Interviewer: The target is 7,8-dihydroneopterin aldolase from Enterobacteriaceae: MDIIFIKELTIMTYVGVYNWEKNRLQKLVLDLEISWNNQLAAISDNVVNCLNYEIITEVVISLVTGKHFSLIETVAENISDQLISQFKIPWILIKVSKPSAIPQASNVGVIIERGKR

The starting nanobody, numbered sequentially along its chain, is: QVQLVESGGGPVEAGGSLRLSCAASGRNYKIILMAWFRQAPGKEREFLSVLYWVLGSTSIADSVKGRFTMSRDPAKITVYLQMNGLKPEDTAVYYCAALELRQSGGEPPPRLSTDWGQGTQVTVSS

Modelled complex:
Amino acid sequence: MDIIFIKELTIMTYVGVYNWEKNRLQKLVLDLEISWNNQLAAISDNVVNCLNYEIITEVVISLVTGKHFSLIETVAENISDQLISQFKIPWILIKVSKPSAIPQASNVGVIIERGKR
Amino acid sequence: QVQLVESGGGPVEAGGSLRLSCAASGRNYKIILMAWFRQAPGKEREFLSVLYWVLGSTSIADSVKGRFTMSRDPAKITVYLQMNGLKPEDTAVYYCAALELRQSGGEPPPRLSTDWGQGTQVTVSS
Repeated sequence: MDIIFIKELTIMTYVGVYNWEKNRLQKLVLDLEISWNNQLAAISDNVVNCLNYEIITEVVISLVTGKHFSLIETVAENISDQLISQFKIPWILIKVSKPSAIPQASNVGVIIERGKR
Repeated sequence: QVQLVESGGGPVEAGGSLRLSCAASGRNYKIILMAWFRQAPGKEREFLSVLYWVLGSTSIADSVKGRFTMSRDPAKITVYLQMNGLKPEDTAVYYCAALELRQSGGEPPPRLSTDWGQGTQVTVSS
């Protein structure tokens, strides 16, 4: 089983619960690892033949920027749910980081893992 | 939800050419990719080509590489499949598909959705 990975995908978007966050773009940094079955599939199976880092990147950017999320946990959950359900991805590991959120830390964020390797 | 309409199918002699079109219409959608498939009687559906909408790049299945090419008209949200050197074994119903991101007007996050056209018949006579 092959792994597609995307490292340090940087997206400017609206995220957070505070009033100042509602009108200001913030940087989110995403790291993804996605297992991929080498076997070709139709569209129930079809989009897996087209699955590559280019389509995953475009989809992830669109999902993150398509709504103002209150929590980065919800960003991670939405990405994993949509990718798993739409592409039949067996397993995904995703980290969503908010690098300026805590001045004393270079980065803070969440990591989620979904599916079976 | 996007609606997809294929056109351009029909009878053609072996060695001939056809150009299929697939037009997308509807409201509140963002196209991620569009693809062509075909299904001959009694066979499984076969992937032919994909176009990644924003990047404009394409990928073609090995079985038709060199004979089929895919292109788009971004102003019309339309993709084309140019089929050259047609053979009787290319006889099939040809389907257009799209992966779209549906933008809600509210709190639910945007959702991915796959849409299919009704298909257009291509018949290649010897």

Designer: All structures and outcomes here are computed rather than measured, so every statement about binding is a prediction from a model of the interface.

Interviewer: What does Y52F, in the nanobody's CDR2, do?

Designer: Computed binding stays about the same. Y52 hydrogen-bonds to the target's N52 and C50 backbone and rests against its I55. Phenylalanine lacks the hydroxyl and loses those bonds, but in a shifted pose it lies against the target's L51, E54 and I55. That packing may make up the difference. The starting design remains the parent sequence.

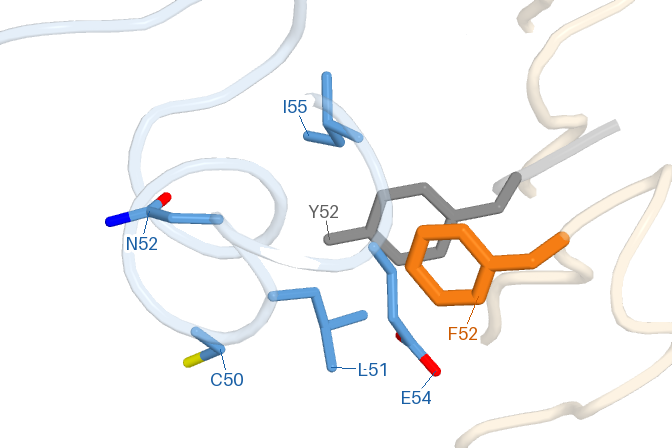
Y52F, with the old side chain in gray, the new one in orange and target residues C50, L51, N52, E54 and I55 in blue. Here and below, any dashes link polar atoms that lie close in one sampled model; only those that persist from model to model count as bonds in the text.

Interviewer: And L33R, in CDR1?

Designer: Predicted affinity is essentially unchanged. Leucine touches the target's I55. Arginine keeps that contact and adds a salt bridge to target E54, plus hydrogen bonds to N52 and the backbone of V47, V48 and C50. However, the pose shifts and the binder's Y52 loses its hold on target N52 and I55, so the gains may be offset. The edit is not kept.

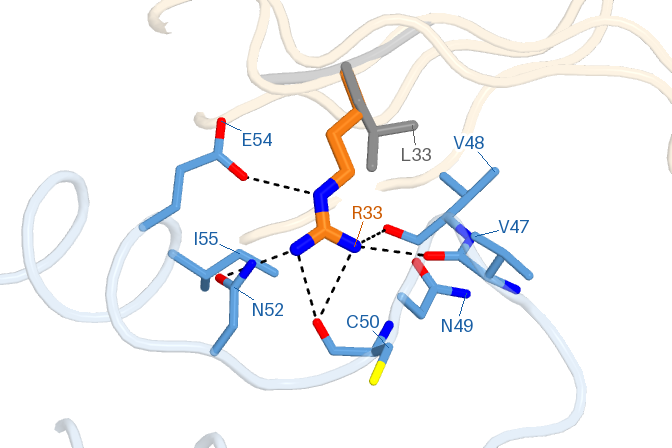
L33R near target V47, V48, C50, N52, E54 and I55, with the old binder laid onto the new pose.

Interviewer: What about Y52W together with P109T in CDR3?

Designer: This mutant is predicted to bind worse. In the parent sequence, Y52 sits by target C50, N52 and I55, and P109 lies against target F69 and N78. The mutant cannot be placed reliably, so there are no new contacts to read. Tryptophan may be too bulky, or threonine too polar beside an aromatic ring, but the two edits cannot be separated.

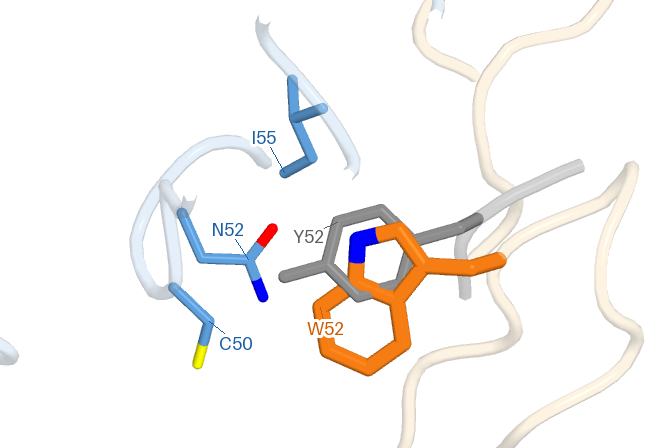
The Y52W edit with target C50, N52 and I55.

Interviewer: How does P110R, also in CDR3, fare?

Designer: Computed binding goes down. P110 nestles against the target's G66 and K67, and its backbone hydrogen-bonds to Q82. With arginine, the model finds no trustworthy arrangement. Proline's ring restricts the backbone, so losing it may loosen the loop, and a positive charge may sit poorly near that lysine.

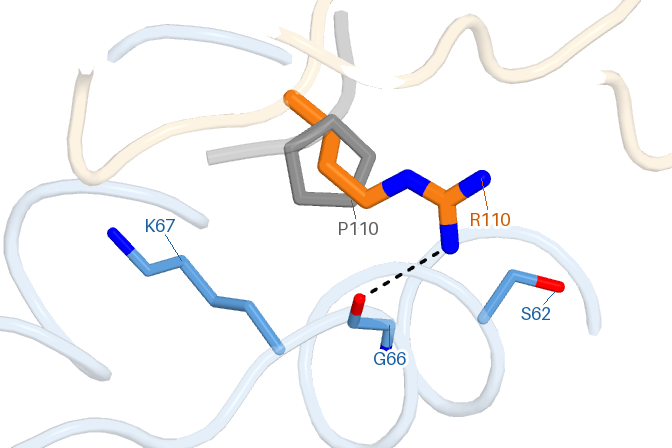
P110R with target S62, G66 and K67.

Interviewer: What happens with its neighbor, R111E?

Designer: Predicted affinity is lower, and the mutant's position on the target is uncertain. R111 only grazes target Q82, so its contacts do not explain the loss. One possibility is that reversing the charge is unfavorable near the target's acidic D81.

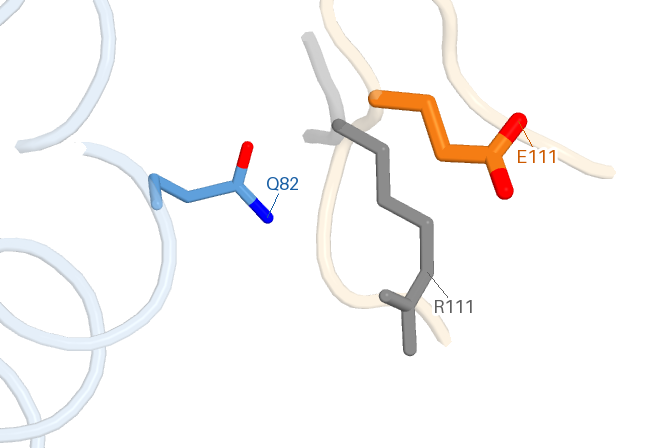
R111E with target Q82.

Interviewer: Back in CDR1, what about L33E?

Designer: It is predicted to bind worse, with no dependable pose. The edit replaces leucine's hydrophobic contact with target I55 by a carboxylate. Since arginine is tolerated here and reaches target E54, I suspect the trouble is negative charge near that glutamate, more than polarity itself.

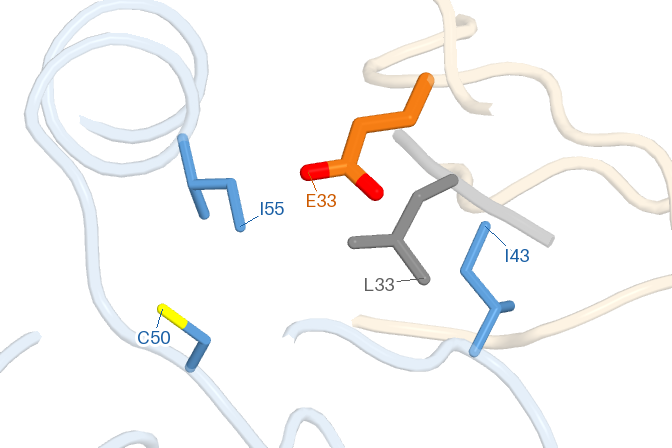
L33E with target I43, C50 and I55.

Interviewer: What does L55A do in CDR2?

Designer: Computed binding holds steady. The binder's leucine leans on target E54, whereas the shorter alanine scarcely reaches it. That contact apparently contributes little in this design.

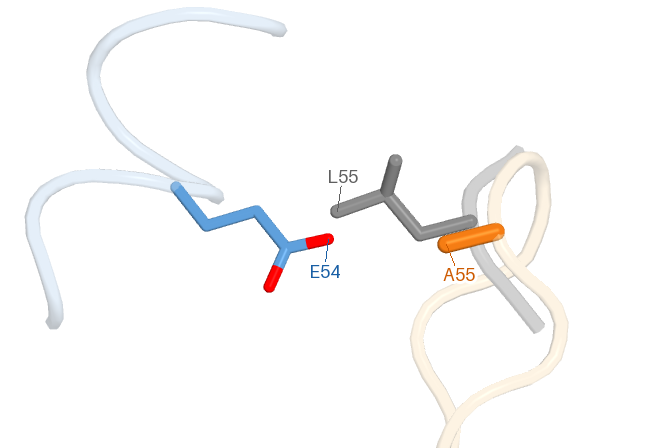
L55A with target E54.

Interviewer: And L55R at the same position?

Designer: There is no real change in predicted affinity. Arginine could in principle pair with target E54 or E58, but it only brushes them and forms no salt bridge. In CDR3, P109 loses target F69 and P110 loses its bond to target Q82. Position 55 seems permissive, and the parent sequence is still the starting design.

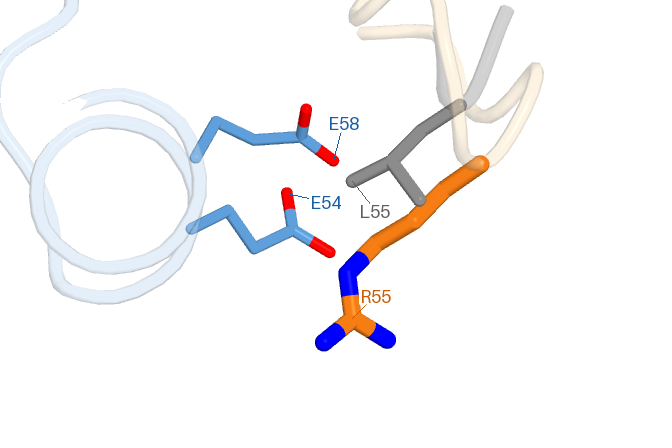
L55R with target E54 and E58.

Interviewer: What about V54N, next door?

Designer: This mutant is predicted to bind better. Valine simply rests against target E58. Asparagine keeps that contact, hydrogen-bonds to E58 through both side chain and backbone, and reaches target I61. A small amide probably suits this exposed, acidic helix face because it can donate hydrogen bonds where valine's side chain cannot.

Elsewhere, the binder's K30 and I32 gain contacts with target S62 and V59, respectively, while Y52 trades target I55 for E54, and E107 loses its backbone bond to target K67. V54N enters the parent sequence.

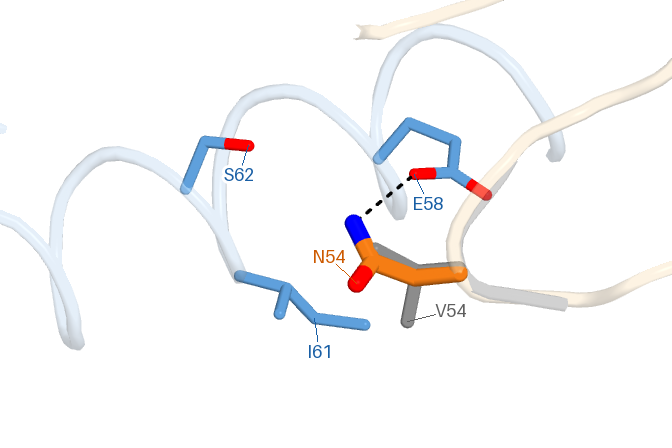
V54N with target E58, I61 and S62, the old binder laid onto the new pose.

Interviewer: On that background, what does P110S do?

Designer: Predicted affinity is far lower. In the current parent sequence, P110's backbone hydrogen-bonds to target Q86; with serine, no convincing complex emerges. Serine has the same backbone carbonyl to offer, so the loss probably concerns loop shape. Both a long charged replacement and a small polar one fare poorly, which points to proline's rigidity.

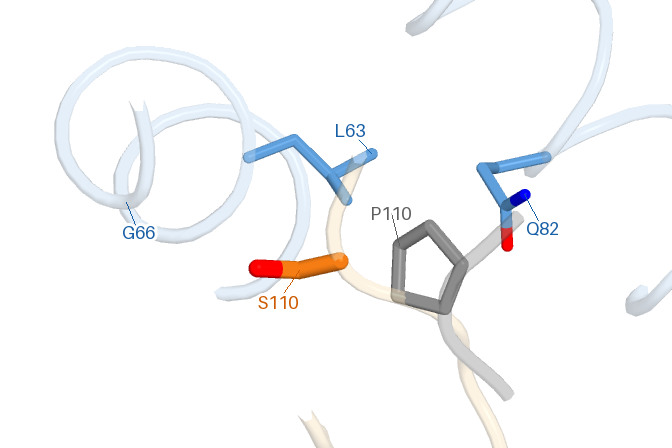
P110S with target L63, G66 and Q82.

Interviewer: And the adjacent proline, with P109I?

Designer: Computed binding goes up. In this parent sequence, P109 makes only glancing contact with target Q82. Isoleucine settles against K67 and F69 in a target loop, where its branched hydrocarbon plausibly suits the lysine's aliphatic stem and the aromatic ring. Threonine, in the earlier double mutant, has a similar branch but is more polar.

The binder's N54 also gains a hydrogen bond to target S62 while losing I61, and Y52 regains target I55. P109I is carried forward with V54N.

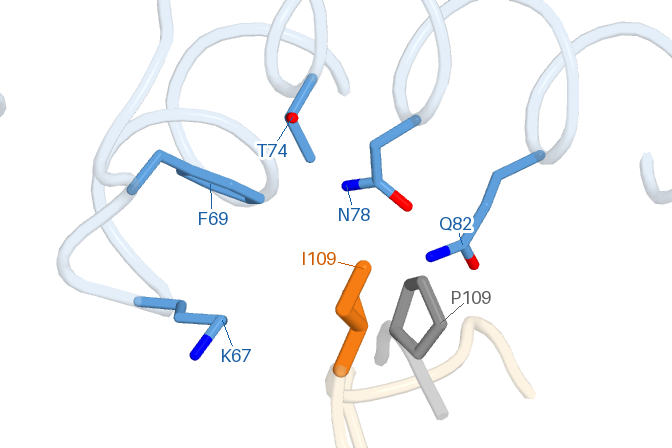
P109I with target K67, F69, T74, N78 and Q82, the old binder laid onto the new pose.

Interviewer: What comes of I32L, in CDR1?

Designer: The mutant is predicted to bind worse. Isoleucine fits against target E58, V59 and S62, but leucine retains only E58. The pose shifts, and although the binder's L55 gains some packing, N54 loses its bond to target S62. Leucine is the same size but branches farther from the backbone, so shape is the likely issue.

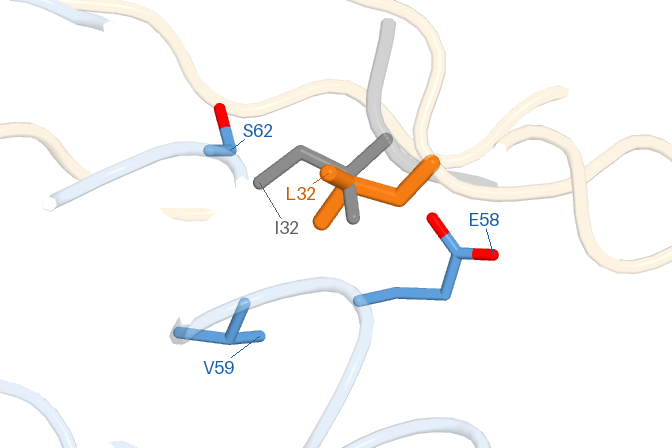
I32L with target E58, V59 and S62.

Interviewer: How about R111T?

Designer: Computed binding drops sharply. By now R111 forms a salt bridge with target D81 and lies along Q82. Threonine is too short and lacks the charge to do the same, and the mutant has no reliable pose. Taken with R111E, this suggests that a long, positive side chain matters here.

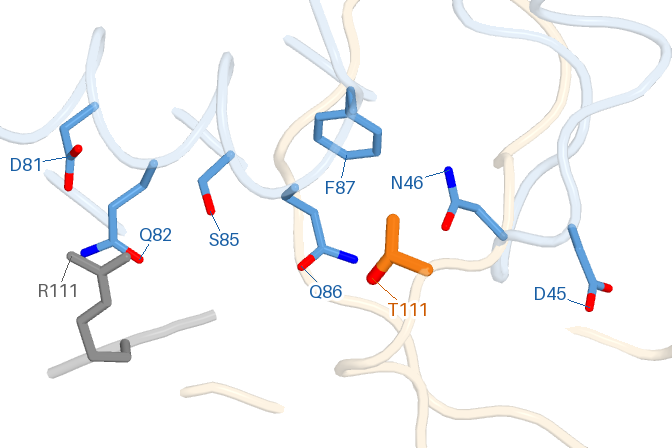
R111T near target D81, Q82, S85 and Q86, with the mutant laid onto the earlier design's pose.

Interviewer: What about I32V combined with P108G in CDR3?

Designer: Predicted affinity is higher. Valine branches next to the backbone, as isoleucine does, and preserves the contacts with target E58, V59 and S62. Glycine, like the proline before it, hardly meets target K67, though it may let the loop relax.

Elsewhere, the backbone of framework R45 gains a bond to target N46, and the binder's N54 and L55 reach target I61 and T57, respectively, while A97 and T114 lose target V47. The edited residues' own contacts do not explain the gain, and neither edit can be credited alone. Both join the parent sequence.

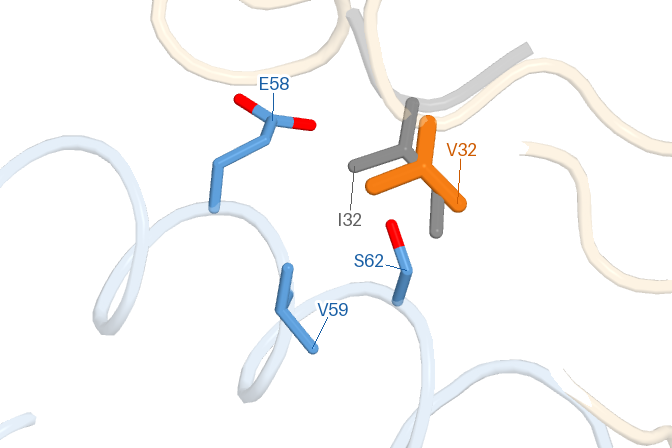
The I32V edit with target E58, V59 and S62.

Interviewer: What does Y52F do in this setting?

Designer: It is predicted to bind about as well as the parent sequence. Tyrosine now lies against target E54, I55 and E58 without hydrogen bonding. Phenylalanine keeps those contacts and adds target L51, while framework F37 and R45 lose target V47 and N46, respectively. The hydroxyl again seems dispensable, but removing it brings no gain, so tyrosine stays.

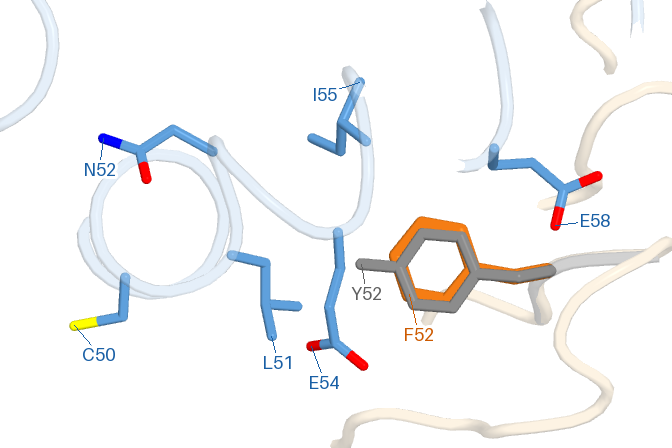
Y52F with target C50, L51, N52, E54, I55 and E58.

Interviewer: Which design comes out best overall?

Designer: The one carrying I32V, V54N, P108G and P109I. It is predicted to bind far better than the start, and its modeled interface is confident.

Its sequence is: QVQLVESGGGPVEAGGSLRLSCAASGRNYKIVLMAWFRQAPGKEREFLSVLYWNLGSTSIADSVKGRFTMSRDPAKITVYLQMNGLKPEDTAVYYCAALELRQSGGEGIPRLSTDWGQGTQVTVSS

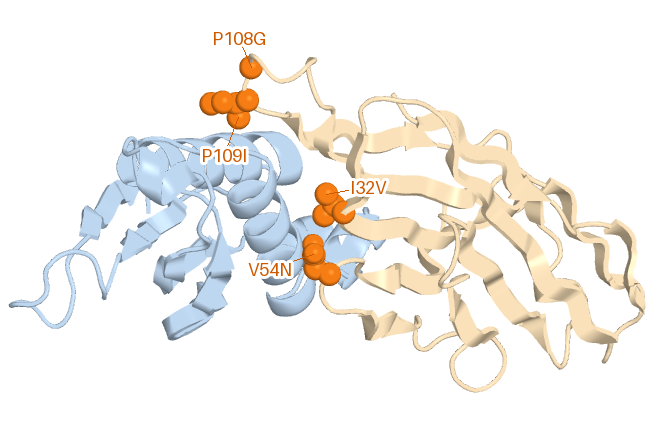
The whole final complex, with the target pale blue, the binder pale orange and side chains that differ from the start as orange spheres.

Interviewer: So what does this target want from a binder?

Designer: Along the target helix from E54 to S62, the predictions favor a small hydrogen-bonding side chain at binder position 54, where asparagine engages E58 and S62. They favor valine or isoleucine at 32, against target V59, and tyrosine or phenylalanine at 52, over target I55. Position 33 accepts leucine or arginine, and 55 tolerates varied side chains.

In CDR3, they favor a branched hydrophobic residue at 109 against target K67 and F69, proline at 110, and arginine at 111 paired with target D81. Glycine at 108 is supported only alongside V32. The binder's L112 and T114, never edited, complete the contact with target Q82 and Q86.

The predictions argue against glutamate at binder positions 33 or 111, leucine at 32, replacing P110, and trading R111 for a short neutral residue.